# An antibody Fv against a Malassezia Sm domain

The target is an Sm domain-containing protein from the yeast Malassezia restricta. Its site spans several β-strands and adjoining loops, mixing aromatic, aliphatic and charged side chains.

Target sequence: MAAFLRRDVYIELDDGRRAIRGVLVCVDREGNAILQEATEHVVGAAQPGPRAERVMPLVMIPGRHIVRVATKEVSSLYT

Starting Fv: VH: EVQLQQSGADLVKPGASVKLSCTASGFTITDSFMHWVKQRPEQGLEWIGRIIVFLGNTKYDPKFQGKATITTDTSSNTAYLQLSSLTSEDTAVYYCASSFKGGGGILAYWGQGTSVTVSS VL: DIQMTQSPASLSASVGETVTITCRASGNIRKYLAWYQQKQGKSPQLLVYSASKLADGVPSRFSGSGSGTQYSLKINSLQPEDFGSYYCQHGLIDPYTFGGGTKLEIK

Backbone model:
């Protein structure tokens, strides 16, 4: 697993509704992403009221569920 | 309740620039993509570009590269569209839209539109 | 970049009829397809996302379907309030291009 510089990332998931943002710690050989301070967002639902976003201190996102990854400089499909 | 309130109509001269605003209420724009869409009179919708507000990452349709600039001011919860070197082809209604919480390609909420007229 | 081809460009129908509007993408968009309704003089509104999921508050007489490059929007039992313009848009990767639109008019 290659170490990466810490970066703010936006990760779009394959269910067409959810996205995750956080600080990318690394990506393993299988393309799984490990994020710090991650929050999950849901799109396309009725406007939820004010919600307490649960910040996940450390999370692994299976690479098979990642559709797109964006950083300040780049936005691309994930392969 | 989510709302996107856009600035009022503009009448501008060819060659000038205009800066349109879109202020959100009911959510923080940092949590979304903010998009801009053009609609010429009696025409369809054209996607101009978007900003991933959290990241400051912008992308434009090639037709608008160099014409349009999207920025934000997170302290006022406002997105902007600047159009430069205006011509009659820029006469249109301009909409802002928001993905609001993930799924960046979905324009879930729309502003009321701003009419821009470029006159000789 | 992915281009969206929408048909028909216009359509006349009577209240109570069933109509279908189609969109073809120039590449596989993996069901990242949305439909919008725009009534005369109003902003567009989201109807369908992810090809087949109804936005909140949208009547069940609307349905979306499709996969790959071929998608459709079906309106069963057309109501007077359904007249207006309809647009598809892909949401896979920017630029997020729209189809050319379909104007639905009452017969």

All structures and binding effects here are model predictions, and experiments might show otherwise. Numbering is sequential along each chain. Antibody residues are labelled heavy or light, and their contact partners belong to the target. Each variant is built on and compared with the reference, the best design so far.

## Light CDR1

Light Tyr32→Phe alters a ring that packs against target Val67. Predicted affinity rises, and this variant becomes the reference. Phenylalanine keeps the contact, suggesting that the ring suits this nonpolar neighbor and the hydroxyl is dispensable.

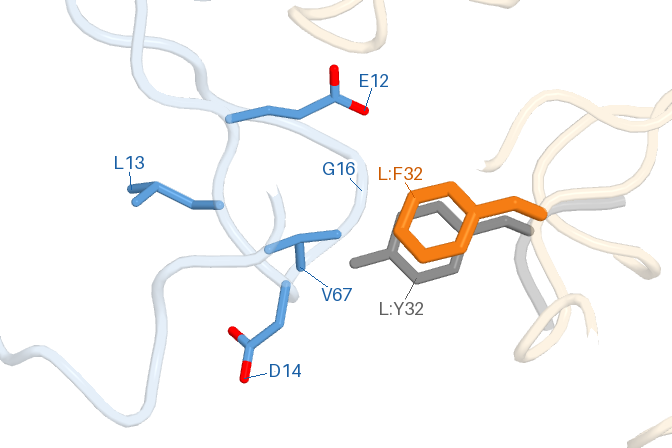
Light Tyr32→Phe near target Val67, with the old side chain gray, the new one orange and target residues blue. Only one of the repeated predictions is pictured each time, with dashes for its possible hydrogen bonds; only those that persist from model to model count as bonds in the text.

## The heavy loops and light CDR3

Heavy Gly104→Glu replaces a residue whose backbone hydrogen-bonds to target Glu12. Predicted affinity falls sharply, and no reliable pose emerges. A carboxylate here probably crowds the backbone's approach and repels Glu12.

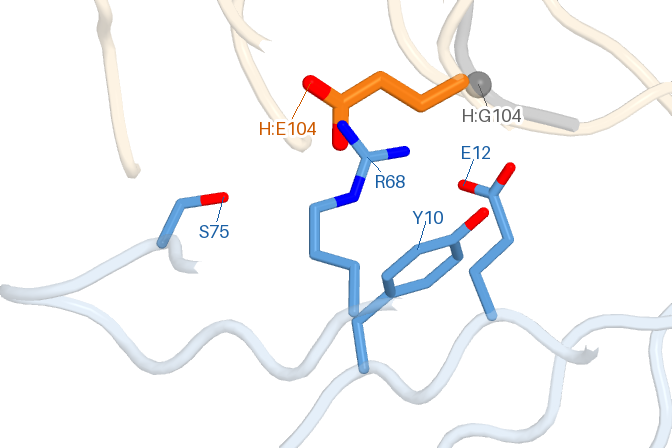
Heavy Gly104→Glu, overlaid on the earlier pose near target Tyr10 and Glu12.

Heavy Ile52→Gln comes with heavy Gly103→Arg. The isoleucine grazes target Ala70 and Ser75, the glycine Tyr10 and Glu12. The pair brings a steep fall in predicted affinity and leaves the binding mode uncertain. Arginine may not fit this glycine-rich loop, but either substitution could be responsible.

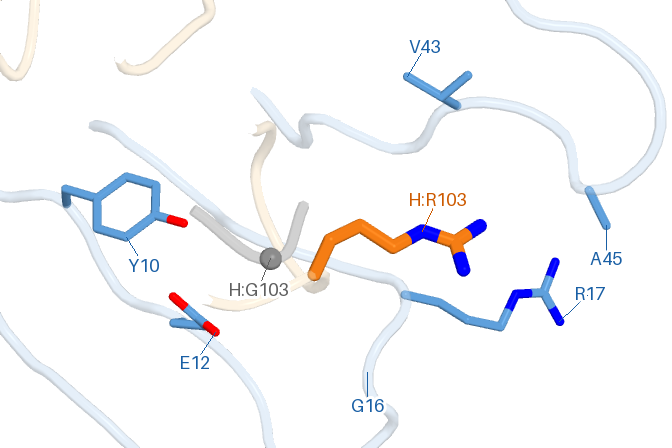
Heavy Gly103→Arg, overlaid on the earlier pose near target Tyr10, Glu12 and Arg17.

The next variant combines heavy Asn57→Trp with light Arg30→Tyr. The asparagine hydrogen-bonds to the backbone of target Thr71, Lys72 and Val74 and rests against Lys72; the arginine brushes Val67. Predicted affinity falls far, with no dependable pose. An indole is unlikely to reproduce the amide's bonds, though the tyrosine may also contribute.

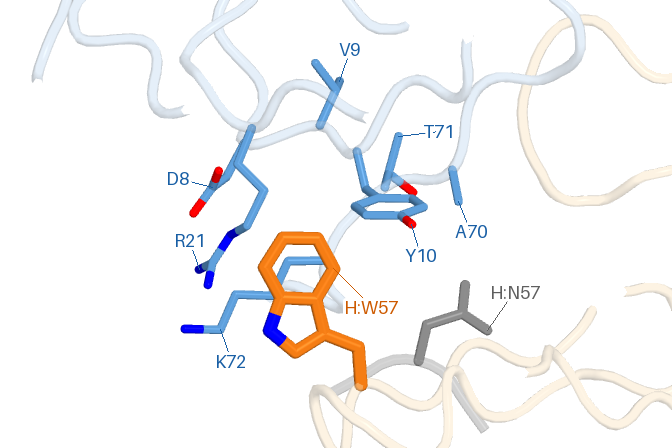
Heavy Asn57→Trp with target Ala70, Thr71 and Lys72.

Heavy Gly102→Arg accompanies light Ile93→Tyr. The glycine lies lightly against target Tyr10, Arg17, Arg18, Ala19 and His41, while the isoleucine packs on Arg68, Ser76 and Leu77. A large fall in predicted affinity follows, and the Fv cannot be placed reliably. Both substitutions add bulk, and one brings positive charge near target arginines.

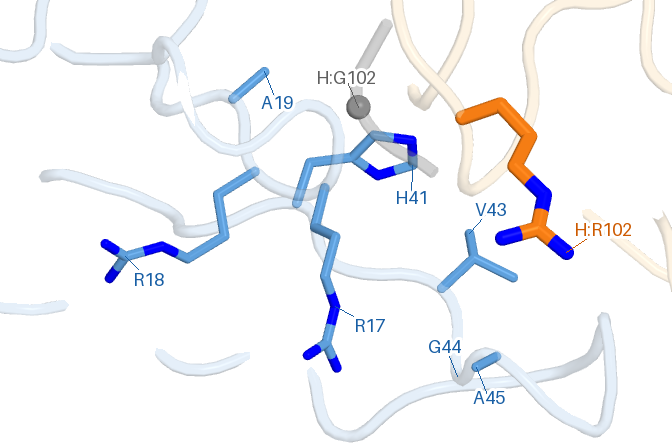
Heavy Gly102→Arg, overlaid on the earlier pose near target Arg17, Arg18 and His41.

Light Leu92→Phe enlarges a side chain resting on target Leu77. Predicted affinity falls steeply, leaving no trustworthy pose. Since both residues are hydrophobic, the ring's size or shape is the likely obstacle.

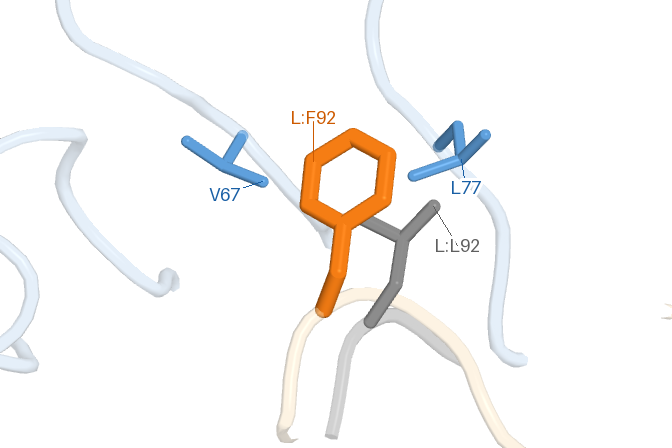
Light Leu92→Phe with target Val67 and Leu77.

Heavy Asn57→Asp changes only the amide that bonds to the backbone of target Thr71, Lys72 and Val74. Predicted affinity falls heavily, and the pose is unresolved. Aspartate matches asparagine in size but cannot donate side-chain hydrogen bonds, which this stretch of backbone appears to require.

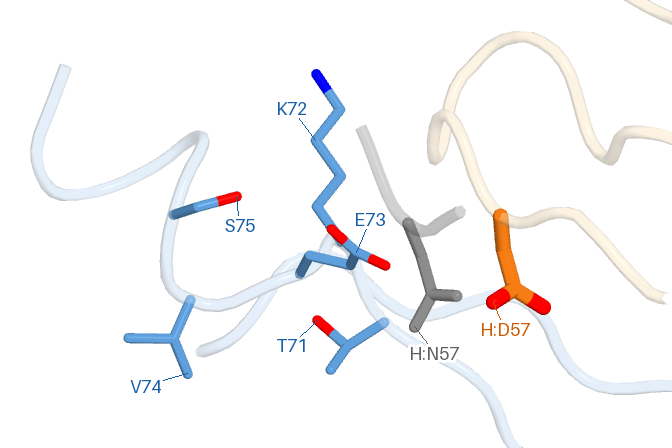
Heavy Asn57→Asp beside target Thr71 through Ser75.

Heavy Gly26→Thr is paired with heavy Phe54→Tyr. The glycine has no consistent partner, whereas the ring packs on target Val9, Tyr10 and Arg21. Here predicted affinity falls greatly, without a credible pose. The hydroxyl may be awkward to bury, or threonine may distort its own loop.

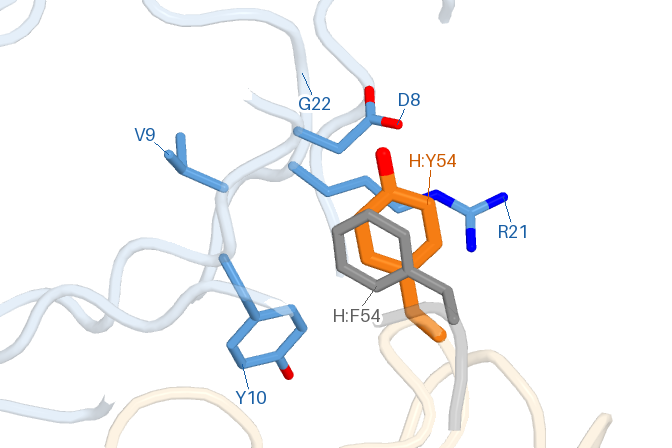
Heavy Phe54→Tyr near target Val9, Tyr10 and Arg21.

## Heavy CDR3 and the light framework

Heavy Lys101→Leu comes with light Tyr49→Phe. In the reference, the lysine skims target Arg17, Val43 and Gly44, and the tyrosine makes no lasting contact. Predicted affinity rises greatly, and both substitutions enter the reference.

Heavy Leu101 packs on target Tyr10 and His41, and light Phe49 on Ala45, Ala46 and Pro48. Heavy Phe100 gains contact with Gly49 and Pro50, and heavy Gly102 forms a backbone-to-backbone hydrogen bond with Arg17, while heavy Thr30 loses its bond to Arg21. Nonpolar side chains plausibly suit these rings and the alanine- and proline-rich loop, but neither substitution can be credited alone.

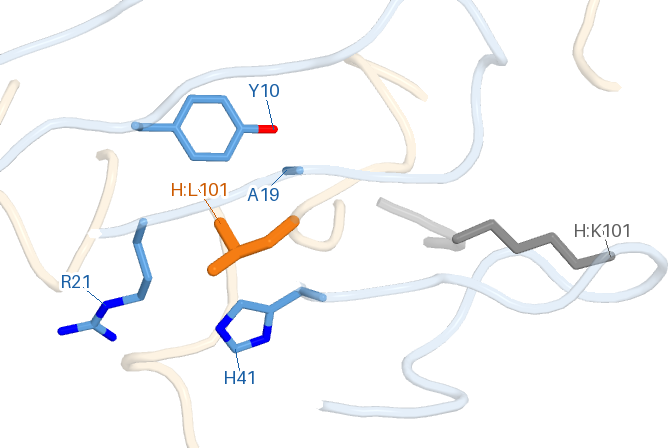
Heavy Lys101→Leu near target Tyr10 and His41, with the old binder overlaid on the new pose.

## CDR2 of both chains and the neighboring loops

Heavy Asn57→Glu joins heavy Gly102→Tyr. The asparagine still holds the target backbone at Thr71, Lys72 and Val74, and the glycine's backbone now bonds to Tyr10, Arg17 and Arg18. Predicted affinity falls sharply, and no convincing pose remains. Glutamate, like aspartate, lacks a side-chain donor, and tyrosine may obstruct the backbone pairing.

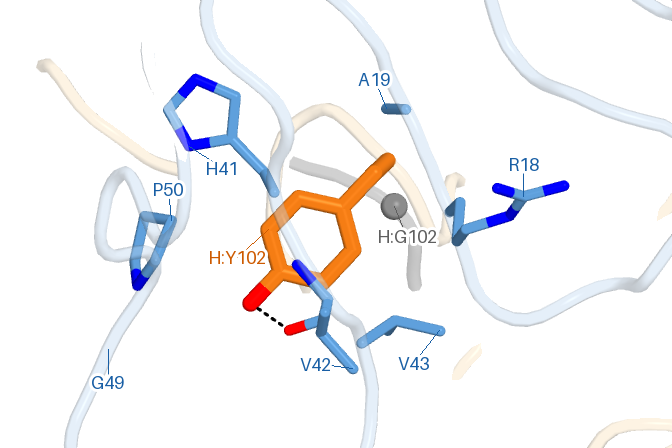
Heavy Gly102→Tyr near target Arg18, Ala19 and His41.

Light Lys53→Asn shortens a side chain that just reaches target Ala45. Predicted affinity is essentially unchanged, and the reference stands. Asparagine finds no regular partner, so the original contact probably matters little.

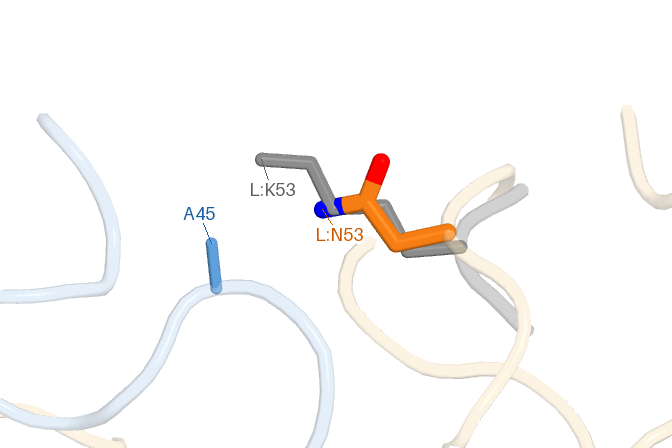
Light Lys53→Asn near target Ala45.

Heavy Arg50→Tyr is combined with heavy Gly102→Ala. The arginine grazes target Ser75; the glycine bonds to Tyr10, Arg17 and Arg18. Predicted affinity falls, and the pose shifts. The tyrosine hydrogen-bonds to Arg68 and the alanine packs on His41 and Val42, but the glycine's bonds disappear and heavy Asn57 releases Lys72. Even a methyl group may disturb the pairing, although the tyrosine could also drive the shift.

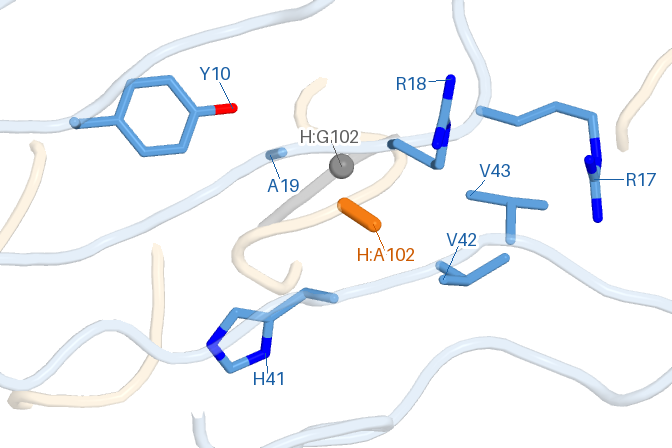
Heavy Gly102→Ala among target Tyr10, Arg17, Arg18, His41 and Val42.

## The surface around target Tyr10

Heavy Phe33→Tyr alters a ring lying on target Tyr10, while heavy Gly102→Leu replaces the glycine bonded to Tyr10, Arg17 and Arg18. The result is a large fall in predicted affinity and a displaced pose. The new tyrosine retains the Tyr10 contact, but the leucine instead packs on Arg68 and bonds through its backbone to Glu12. Heavy Phe54 and Leu101 both leave Tyr10, and the latter also leaves His41. The loop seems to rearrange around the added bulk, though the two effects cannot be separated.

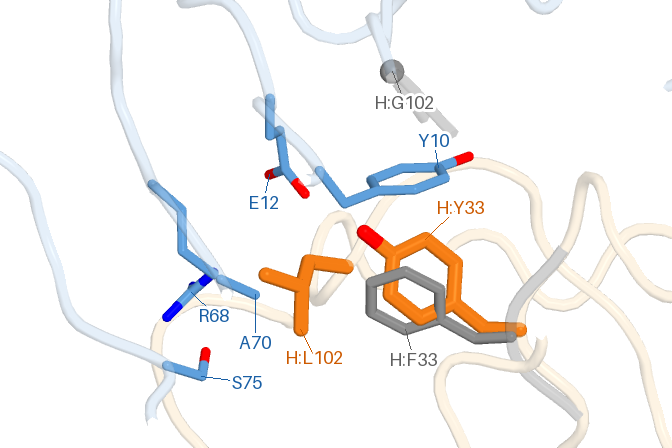
Heavy Gly102→Leu and Phe33→Tyr near target Tyr10, Glu12 and Arg68, with the old binder overlaid on the new pose.

Heavy Gly102→Pro changes that same hydrogen-bonded glycine by itself. Predicted affinity falls steeply. Proline packs on target Glu12, Arg17, Arg18, Ala19 and Val43, but the hydrogen bonds vanish, as do light-chain contacts with Val67, Ala45 and Ala46. Proline has no backbone NH and restricts the loop. Together with the other replacements, this suggests that added packing cannot make up for glycine's close backbone fit.

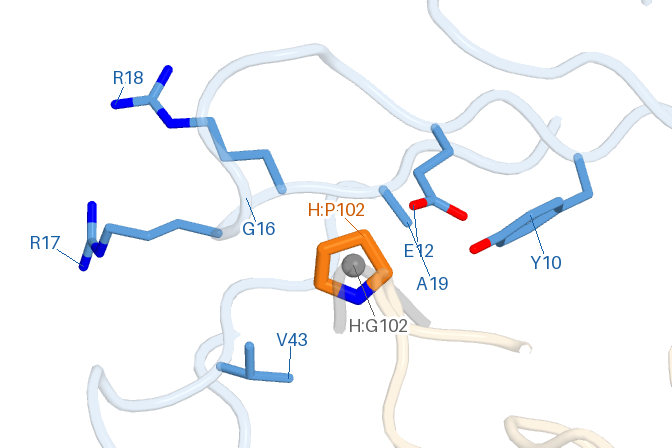
Heavy Gly102→Pro with target Glu12, Arg17, Arg18, Ala19 and Val43.

Heavy Phe54→Glu comes with light Asp94→Gln. The ring packs on target Tyr10 and Arg21, and the aspartate hydrogen-bonds to Ser75. Predicted affinity falls far, with the pose left in doubt. Lost aromatic packing, a disturbed hydrogen bond or both could account for it.

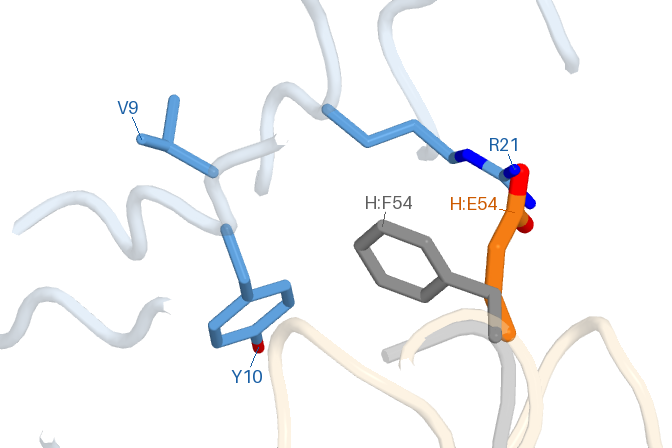
Heavy Phe54→Glu, overlaid on the earlier pose near target Val9, Tyr10 and Arg21.

Heavy Leu101→Phe enlarges the side chain lying against target Tyr10 and His41. Predicted affinity holds about level, so leucine stays. Phenylalanine keeps both partners; heavy Asp31 gains contact with His41, while light Phe49 loses Ala45. This patch apparently accepts either hydrophobic shape.

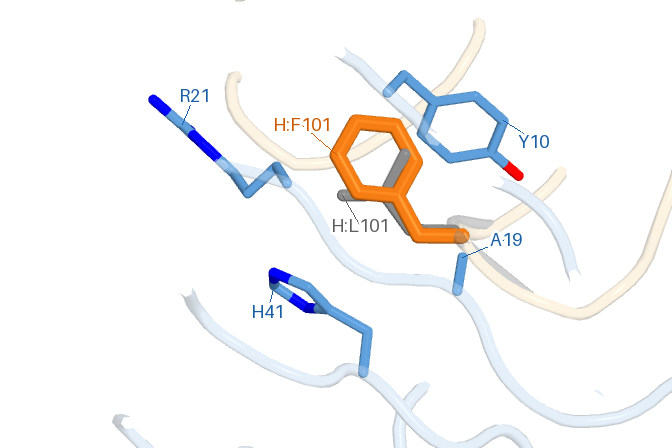
Heavy Leu101→Phe against target Tyr10 and His41.

## The whole interface

The best design carries light Tyr32→Phe, light Tyr49→Phe and heavy Lys101→Leu. Its predicted affinity is far above that of the starting Fv, and its modelled interface is moderately confident.

Final Fv: VH: EVQLQQSGADLVKPGASVKLSCTASGFTITDSFMHWVKQRPEQGLEWIGRIIVFLGNTKYDPKFQGKATITTDTSSNTAYLQLSSLTSEDTAVYYCASSFLGGGGILAYWGQGTSVTVSS VL: DIQMTQSPASLSASVGETVTITCRASGNIRKFLAWYQQKQGKSPQLLVFSASKLADGVPSRFSGSGSGTQYSLKINSLQPEDFGSYYCQHGLIDPYTFGGGTKLEIK

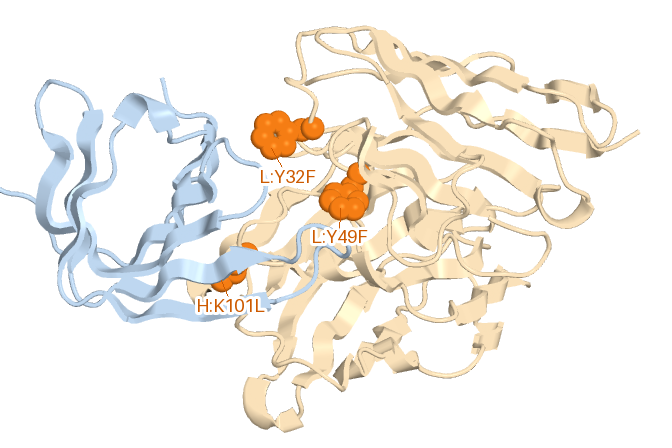
The final complex, with the target pale blue, the binder pale orange and the substituted side chains as orange spheres.

The predictions favor nonpolar packing around closely fitted hydrogen bonds. Target Tyr10 is met by phenylalanines at heavy 33 and 54 and by leucine or phenylalanine at heavy 101, which also reaches His41. Val67 suits light Phe32, and Leu77 is covered by light Leu92 and Ile93. Light Phe49 and heavy Phe100 lie along the target loop from Ala45 to Pro50.

The favored polar contacts rely largely on backbone: heavy Gly102 bonds to target Tyr10, Arg17 and Arg18, heavy Gly104 to Glu12, and the amide of heavy Asn57 to the main chain at Thr71, Lys72 and Val74. Single substitutions argue against an acid at heavy 57 or 104, proline at heavy 102 and phenylalanine at light 92. Paired substitutions argue, less directly, against any side chain at heavy 102, bulk at heavy 103 and added polarity at heavy 54.